# Side-chain changes in a minibinder against a HEAT repeat protein

The target is a HEAT repeat domain-containing protein from Gammaproteobacteria.

Target sequence: MLKAMYKIFDNCISDFIYEREASDYWYDCAILESTKILKQFNDNDWLLLLSNLKDKSIFWKKRLIECLGDLHNKYELEVILEIIDTSDEDLFVSCVDSLRLLDLTSLNNLQKEKLLLKSQVCLKKASSPVKLVLEEIMKKLM

Starting binder: DFERRARQALDLIELIERAAYEASQSSASPGDVSISRATLRLYRRAIARLRELYRRQGLEPPF

Predicted complex (target, then binder):
């Protein structure tokens, strides 16, 4: 039986899902290691990740999203789209930050319209850095 | 791709640093300067990605 990289990934980030804000160690070290594990995912690992997403905490999803954007595979967009329909504004902004790194040409008009509308609502009270991220994604969606 | 991705990360980092500097100029105490959780995540994440981009090229990160 092949080694399940999904399980290795889940174990790797589990130490970073119990705090509201990620530690310095996450951003300085663990995010890189977690991302390297994701780069080793095969199709089965991605499908396993997707099937388990609904059972994961918001903090688990935040750590995952921070690892996405530069893997150059078709699963990144799918994963982000599963997570982005959230009421947590911080998670939404993190999702948008990752989306602005991706090719969005595969989105249909309904998906684009939903993202534009939600981005416009969030934009009304966004700080300058969050505004920059939101405006970049809105530009890509148009 | 390196140049585009590096510029993208640097633009966000520089914007955040400028915003934080400007906020500190209008505050009596630097410790009272508030940065949103979303902004801090964007900042830390952008720095992490910039460092990895430089490392992959065999270059020393600027910070």
């Amino acid at each position: 039986m092949l080694k399940a990289m999904y399980k290795i990934f889940d174990n790797c980030i589990s130490d970073f899902i119990y705090e509201r804000e990620a530690s310095d160690y996450w951003y300085d070290c663990a995010i890189l290691e977690s991302t390297k594990i994701l780069k080793q995912f095969n199709d089965n690992d991605w499908l396993l990740l997707l099937s388990n997403l609904k059972d994961k905490s918001i903090f688990w999803k935040k750590r995952l999203i921070e690892c996405l954007g530069d893997l150059h595979n078709k699963y990144e967009l799918e994963v982000i789209l599963e997570i982005i329909d959230t009421s947590d504004e911080d998670l939404f902004v993190s999702c948008v930050d990752s989306l602005r790194l991706l090719d969005l040409t595969s989105l249909n008009n309904l998906q684009k319209e939903k993202l534009l509308l939600k981005s416009q609502v969030c934009l009304k009270k966004a700080s300058s850095p969050v505004k920059l991220v939101l405006e970049e994604i809105m530009k890509k969606l148009m | 791709d390196f140049e585009r991705r590096a510029r993208q990360a640097l633009d966000l980092i520089e914007l955040i640093e400028r915003a934080a500097y400007e906020a500190s100029q209008s505050s009596a105490s630097p410790g009272d300067v508030s940065i949103s959780r979303a902004t801090l995540r964007l900042y830390r994440r952008a720095i992490a990605r910039l460092r990895e981009l430089y490392r992959r090229q065999g270059l020393e990160p600027p910070f």

All structures and binding outcomes described here are computed predictions, not measurements.

## R37Y + R45P

In the starting design, our first reference, both arginines lie on the binder's second helix. R37 pairs with target E21, while R45 pairs with target D97 and hydrogen-bonds to S98 and the backbone of I65, E66 and L68. The mutant is predicted to bind far worse and has no reliable docking position. Proline cannot supply R45's bonds and probably disrupts the helix, though R37Y may contribute.

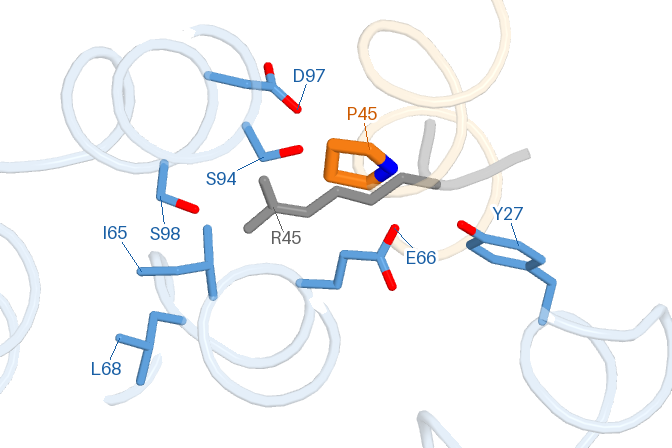
R45P laid onto the reference pose near target E66, D97 and S98, with the old side chain gray, the new one orange and target residues blue. The close-ups each come from a single predicted structure, whose polar contacts are dashed; a bond that most other predictions lack is treated as absent in the text.

## D1S + R5H + R44Q + R51Y

Binder R5, on the first helix, forms a salt bridge with target D70, and R44 forms them with D24 and D28. R51 grazes target D28, and D1 has no stable partner. The modelled interaction gets weaker. H5, Q44 and Y51 rest against target L101, Y27 and L32 respectively, but these contacts apparently cannot make up for the lost charge pairs.

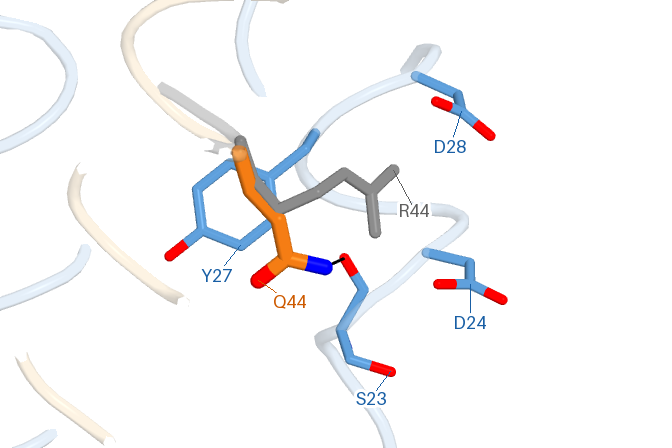
R44Q beside target D24, Y27 and D28.

## R37Q + R41G + R45E + R49N

Binder R37, R41 and R45 pair with target E21, D90 and D97, and R49 lies against L101. Predicted affinity falls sharply. The binder docks differently, and none of the new residues holds a contact. Removing so much positive charge, and adding a negative one, probably makes the helix a poor match for this acidic surface.

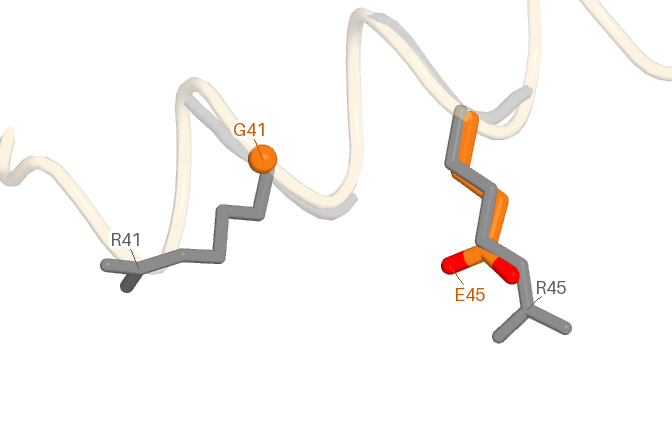
R45E and R41G, with the old binder laid onto the mutant's pose and no target residue near enough to draw.

## L15V + I16L

On the first helix, binder L15 covers target S128, P129 and L132, and I16 touches P129. The result is a predicted loss. The new residues keep the same partners, and binder E52 even gains a salt bridge with target K39, so the contacts do not explain it. The shorter V15 may fit less snugly.

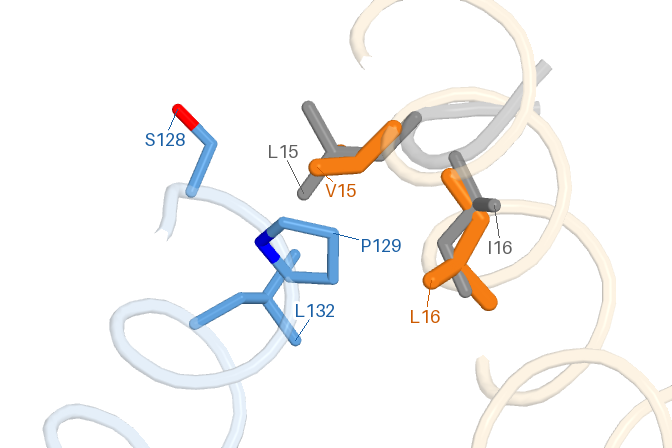
L15V and I16L against target S128, P129 and L132.

## R37H + T39Y + L42V + R45V

Besides the charge-paired R37 and R45, this mutant replaces binder T39, which hydrogen-bonds to target S127, and L42, which sits among target V93, D97, P129, V130 and V133. The modelled interaction gets much weaker, leaving no dependable pose. Valine would plausibly underfill the site of L42 and cannot reproduce R45's bonds, but the changes cannot be judged separately.

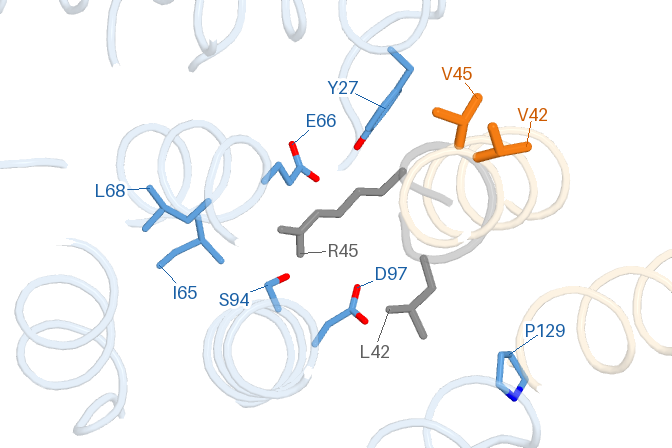
R45V and L42V near target E66, D97 and P129.

## L40F + A48S + R56E + Q57N

Binder R56 pairs with target D70 but lies near the like-charged K39. A48 brushes target Y27 and I31, while L40 and Q57 make no lasting contact. Predicted affinity is essentially unchanged, and the reference stays. S48 hydrogen-bonds to the backbone of target Y27, and E56 pairs with K39. Position 56 seems simply to trade one charged partner for another.

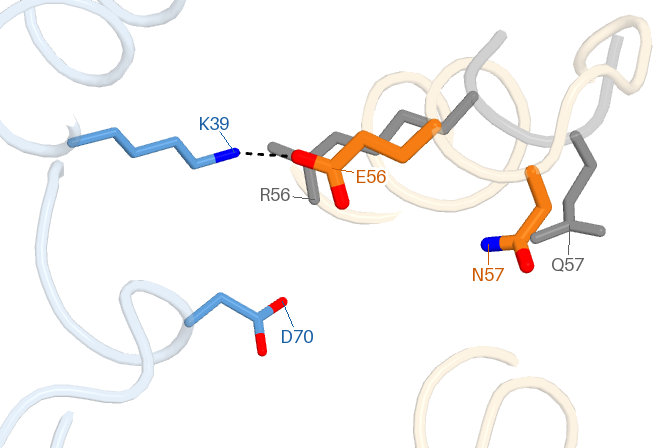
R56E and Q57N with target K39 and D70.

## R5A + L12V

Binder R5 contacts target D70 and L101, and L12 lies against P129 and V133. This mutant is predicted to bind worse. Both shorter side chains only skim the target, so the first helix probably suffers from losing a salt bridge and nonpolar contact together.

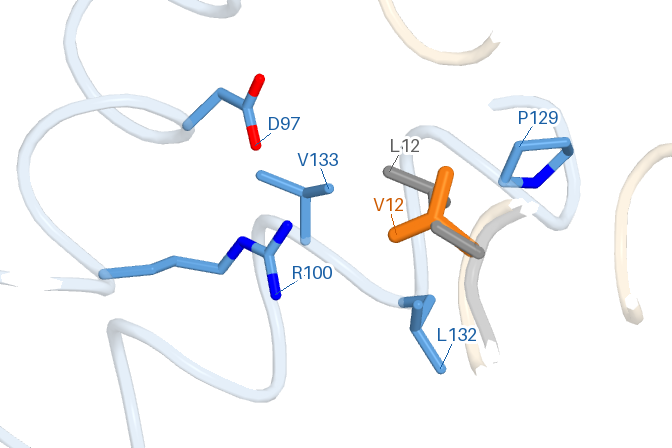
L12V near target P129, L132 and V133.

## R5H + L12A

The same binder residues change, R5 beside target D70 and L12 beside P129 and V133. This time the predicted loss is large, and no trustworthy pose emerges. Since H5 appeared in an earlier mutant that still docked, the tiny A12 is a reasonable suspect, although it is not tested alone.

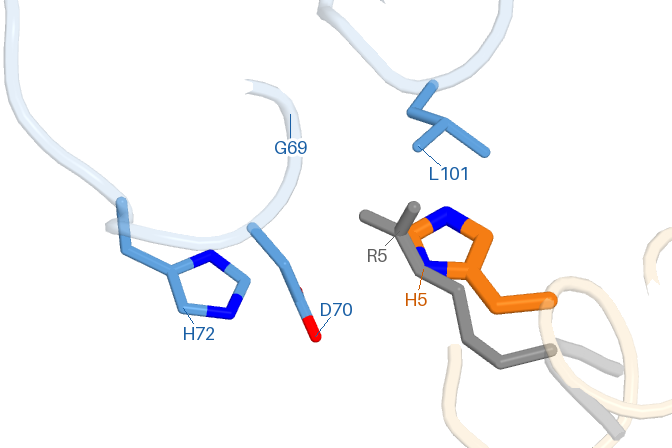
R5H near target D70 and L101.

## Q8R + S36G

Binder Q8 rests on target R100, and S36, in the loop between the helices, lightly touches S127. Predicted affinity falls. R8 gains a salt bridge with target E136 but brings positive charge close to R100, and G36 loses its contact. Repulsion or a more flexible loop could outweigh the new pair.

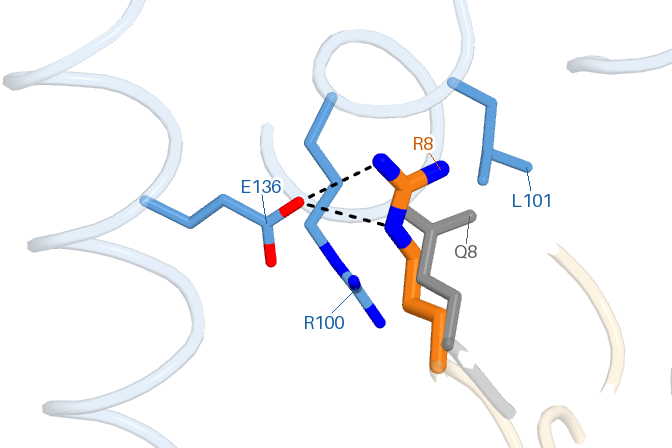
Q8R among target R100, L101 and E136.

## R37P + A48V

Binder R37 pairs with target E21 but also crowds the like-charged R20, while A48 scarcely reaches Y27 and I31. The modelled interaction gets stronger, and this mutant becomes the reference. V48 now fits against target I31, and P37 only grazes E21. Added nonpolar contact and relief of repulsion are both plausible causes. Proline also suits the start of a helix, where it sits here, better than the middle.

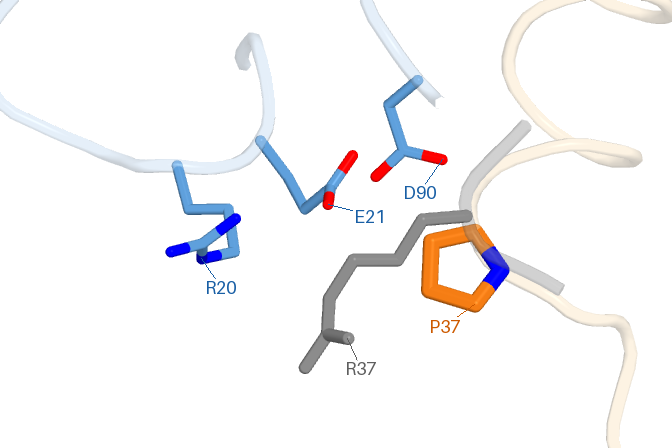
R37P near target R20, E21 and D90.

## R44I + R45S

Binder R44 pairs with target D24 and D28, and R45 bonds to D97, S98 and nearby backbone. A large predicted loss follows, with no credible docking position. Neither replacement has the length or charge to reach these partners, which suggests that the new reference still depends on its central arginines.

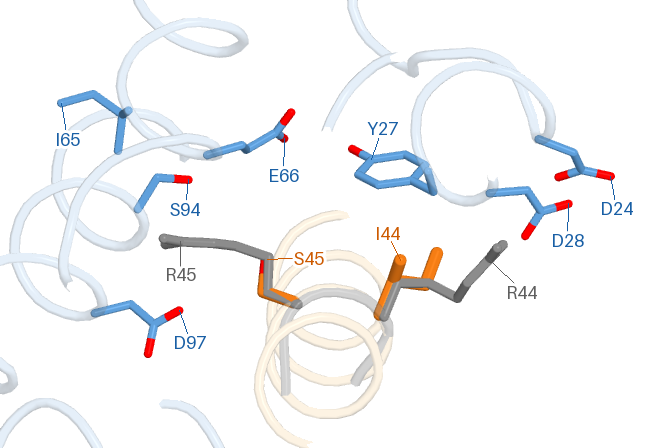
R45S and R44I near target D24, D28 and D97.

## Q8D + R44K

Binder Q8 touches target R100 and E136, and R44 lies on Y27 while pairing with D24 and D28. Predicted binding holds about level, so the reference is kept. D8 sits near the like-charged target E136, and K44 retains D24 and Y27 but not D28. Given the earlier glutamine and isoleucine mutants, positive charge at position 44 seems to matter more than arginine itself.

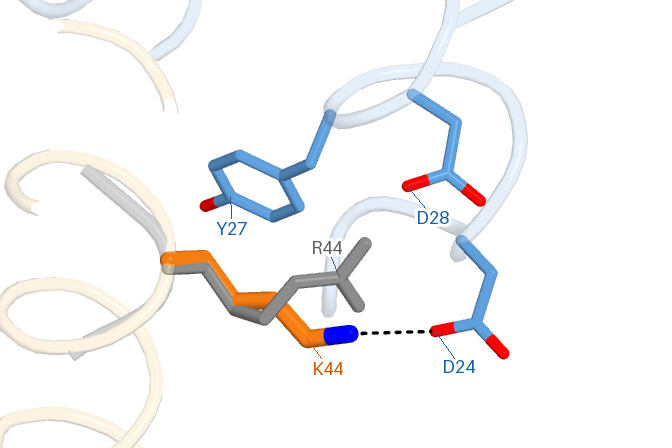
R44K with target D24, Y27 and D28.

## A19H + S26R + R41T + F63V

Of these binder residues, only R41 steadily engages the target, pairing with E21 and D90. The outcome is a predicted gain, and the mutant is the new reference. T41 hydrogen-bonds to target K62 and touches E66, H19 reaches P129, and R26 and V63 stay unengaged.

Binder A38 also gains contact with target V93 and a backbone hydrogen bond to D90, although R5, Q8 and L12 each lose a contact. The smaller T41 may let the second helix settle closer, but the gain belongs to the set.

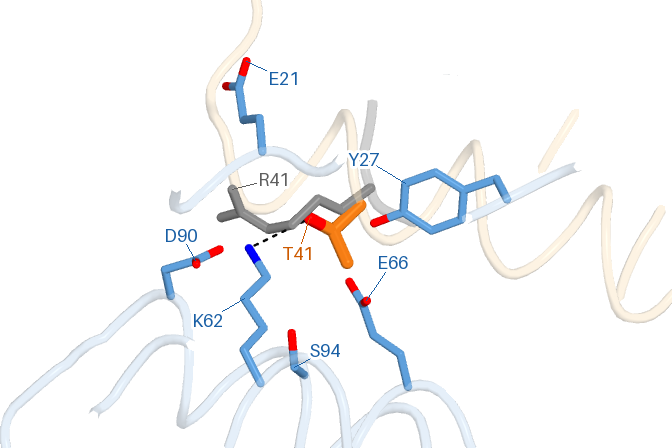
R41T among target K62, E66 and D90.

## D11E + A28P + L40M + R56A

Binder L40 now rests on target E21, and R56 still lies between D70 and K39. D11 and A28 have no steady partners. The modelled interaction is about as strong as before, and the changes are not kept. M40 only brushes target E21, and A56 makes no contact. Again R56 looks dispensable, perhaps because its attraction and repulsion offset each other.

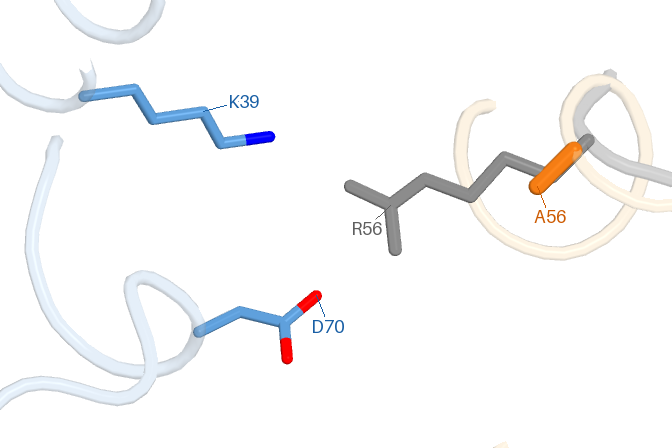
R56A near target K39 and D70.

## I16V + S36E

Binder I16 touches target P129, while S36 has no stable contact. Predicted affinity stays much the same, as does the reference. V16 keeps its partner, E36 hydrogen-bonds to target S127, and binder L12 and L15 regain contact with P129 and S128. These additions bring no evident benefit.

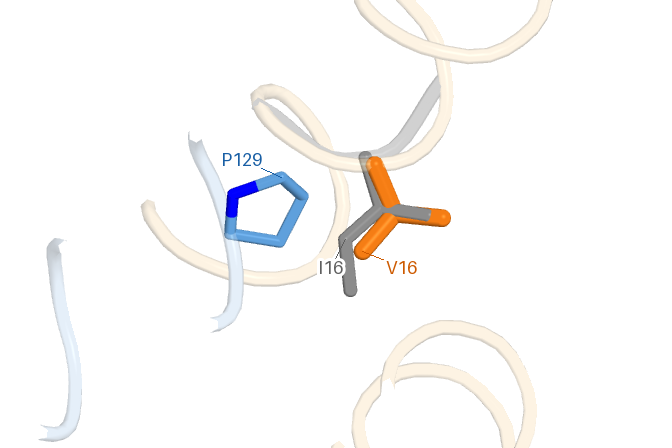
I16V beside target P129.

## Q8E + I16V

The change at binder I16, beside target P129, is now combined with one at Q8, which only skims R100, L101 and E136. The mutant is predicted to bind better and becomes the reference. Binder L12, L15 and H19 gain contact with target P129, S128 and S127 respectively, while E8 has no steady partner.

Because I16V with S36E gave no predicted gain, Q8E may matter, perhaps through longer-range attraction to target R100. The mutant containing D8 was neutral, however, so charge alone is an incomplete explanation.

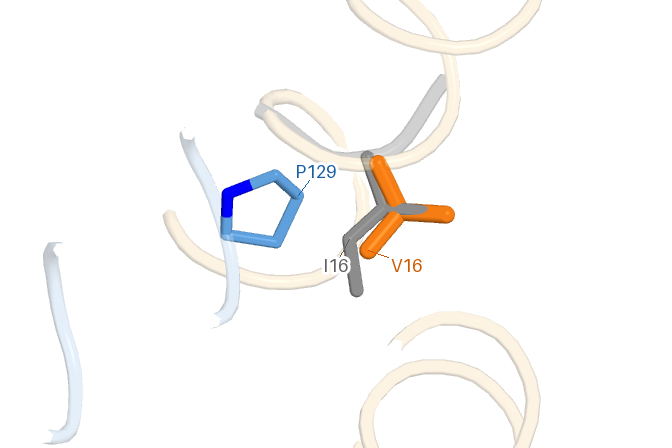
I16V next to target P129.

## L12W + T41Q

Binder L12 lies on target P129 and V133, and T41 sits against K62 and E66. Predicted affinity drops steeply. W12 adds contact with target L132, while Q41 gives up K62 and E66 for a hydrogen bond to the D90 backbone. Binder L15, H19 and P37 each lose a contact, suggesting that one or both larger side chains prop the helices away.

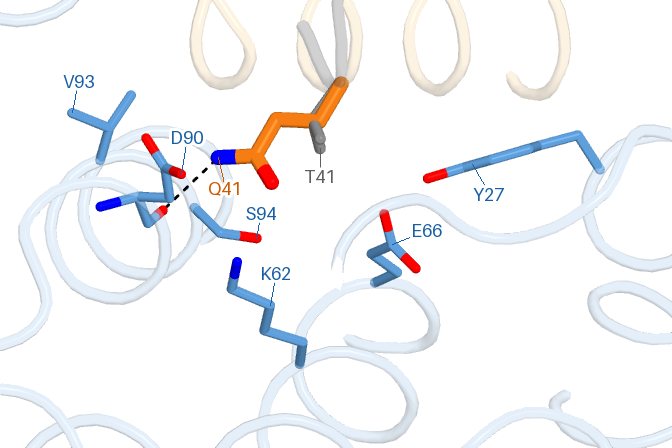
T41Q among target K62, E66 and D90.

## What the target wants from a binder

The best design is the Q8E + I16V mutant, which also carries R37P + A48V and A19H + S26R + R41T + F63V. It is predicted to bind far better than the start, with a confidently modelled interface.

Final binder: DFERRAREALDLIELVERHAYEASQRSASPGDVSISPATLTLYRRAIVRLRELYRRQGLEPPV

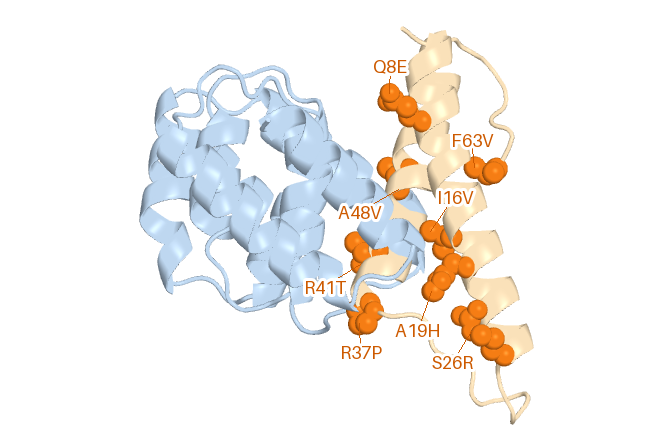
The final complex, with the target pale blue, the binder pale orange and side chains that differ from the start as orange spheres.

The predictions favor positive charge at the center of the binder's second helix. R45 bonds to target D97, S98 and nearby backbone, and every mutant replacing it shows a large predicted loss. Position 44 suits arginine or lysine facing target D24. On the first helix, R5 facing target D70 appears worth keeping.

They also favor well-fitted nonpolar contact around target P129 and V133, supplied by binder L12, L15, V16 and L42, with H19 and T39 alongside at target S127. Compact residues appear to suit the rest of the second helix: P37 by target R20, T41 by K62 and V48 against I31. Position 56 tolerates quite different side chains.

The models argue against stripping the central positive charges, shrinking or enlarging binder L12, and placing arginine at position 8 beside target R100. Since every mutant combines several changes, each of these preferences remains an inference.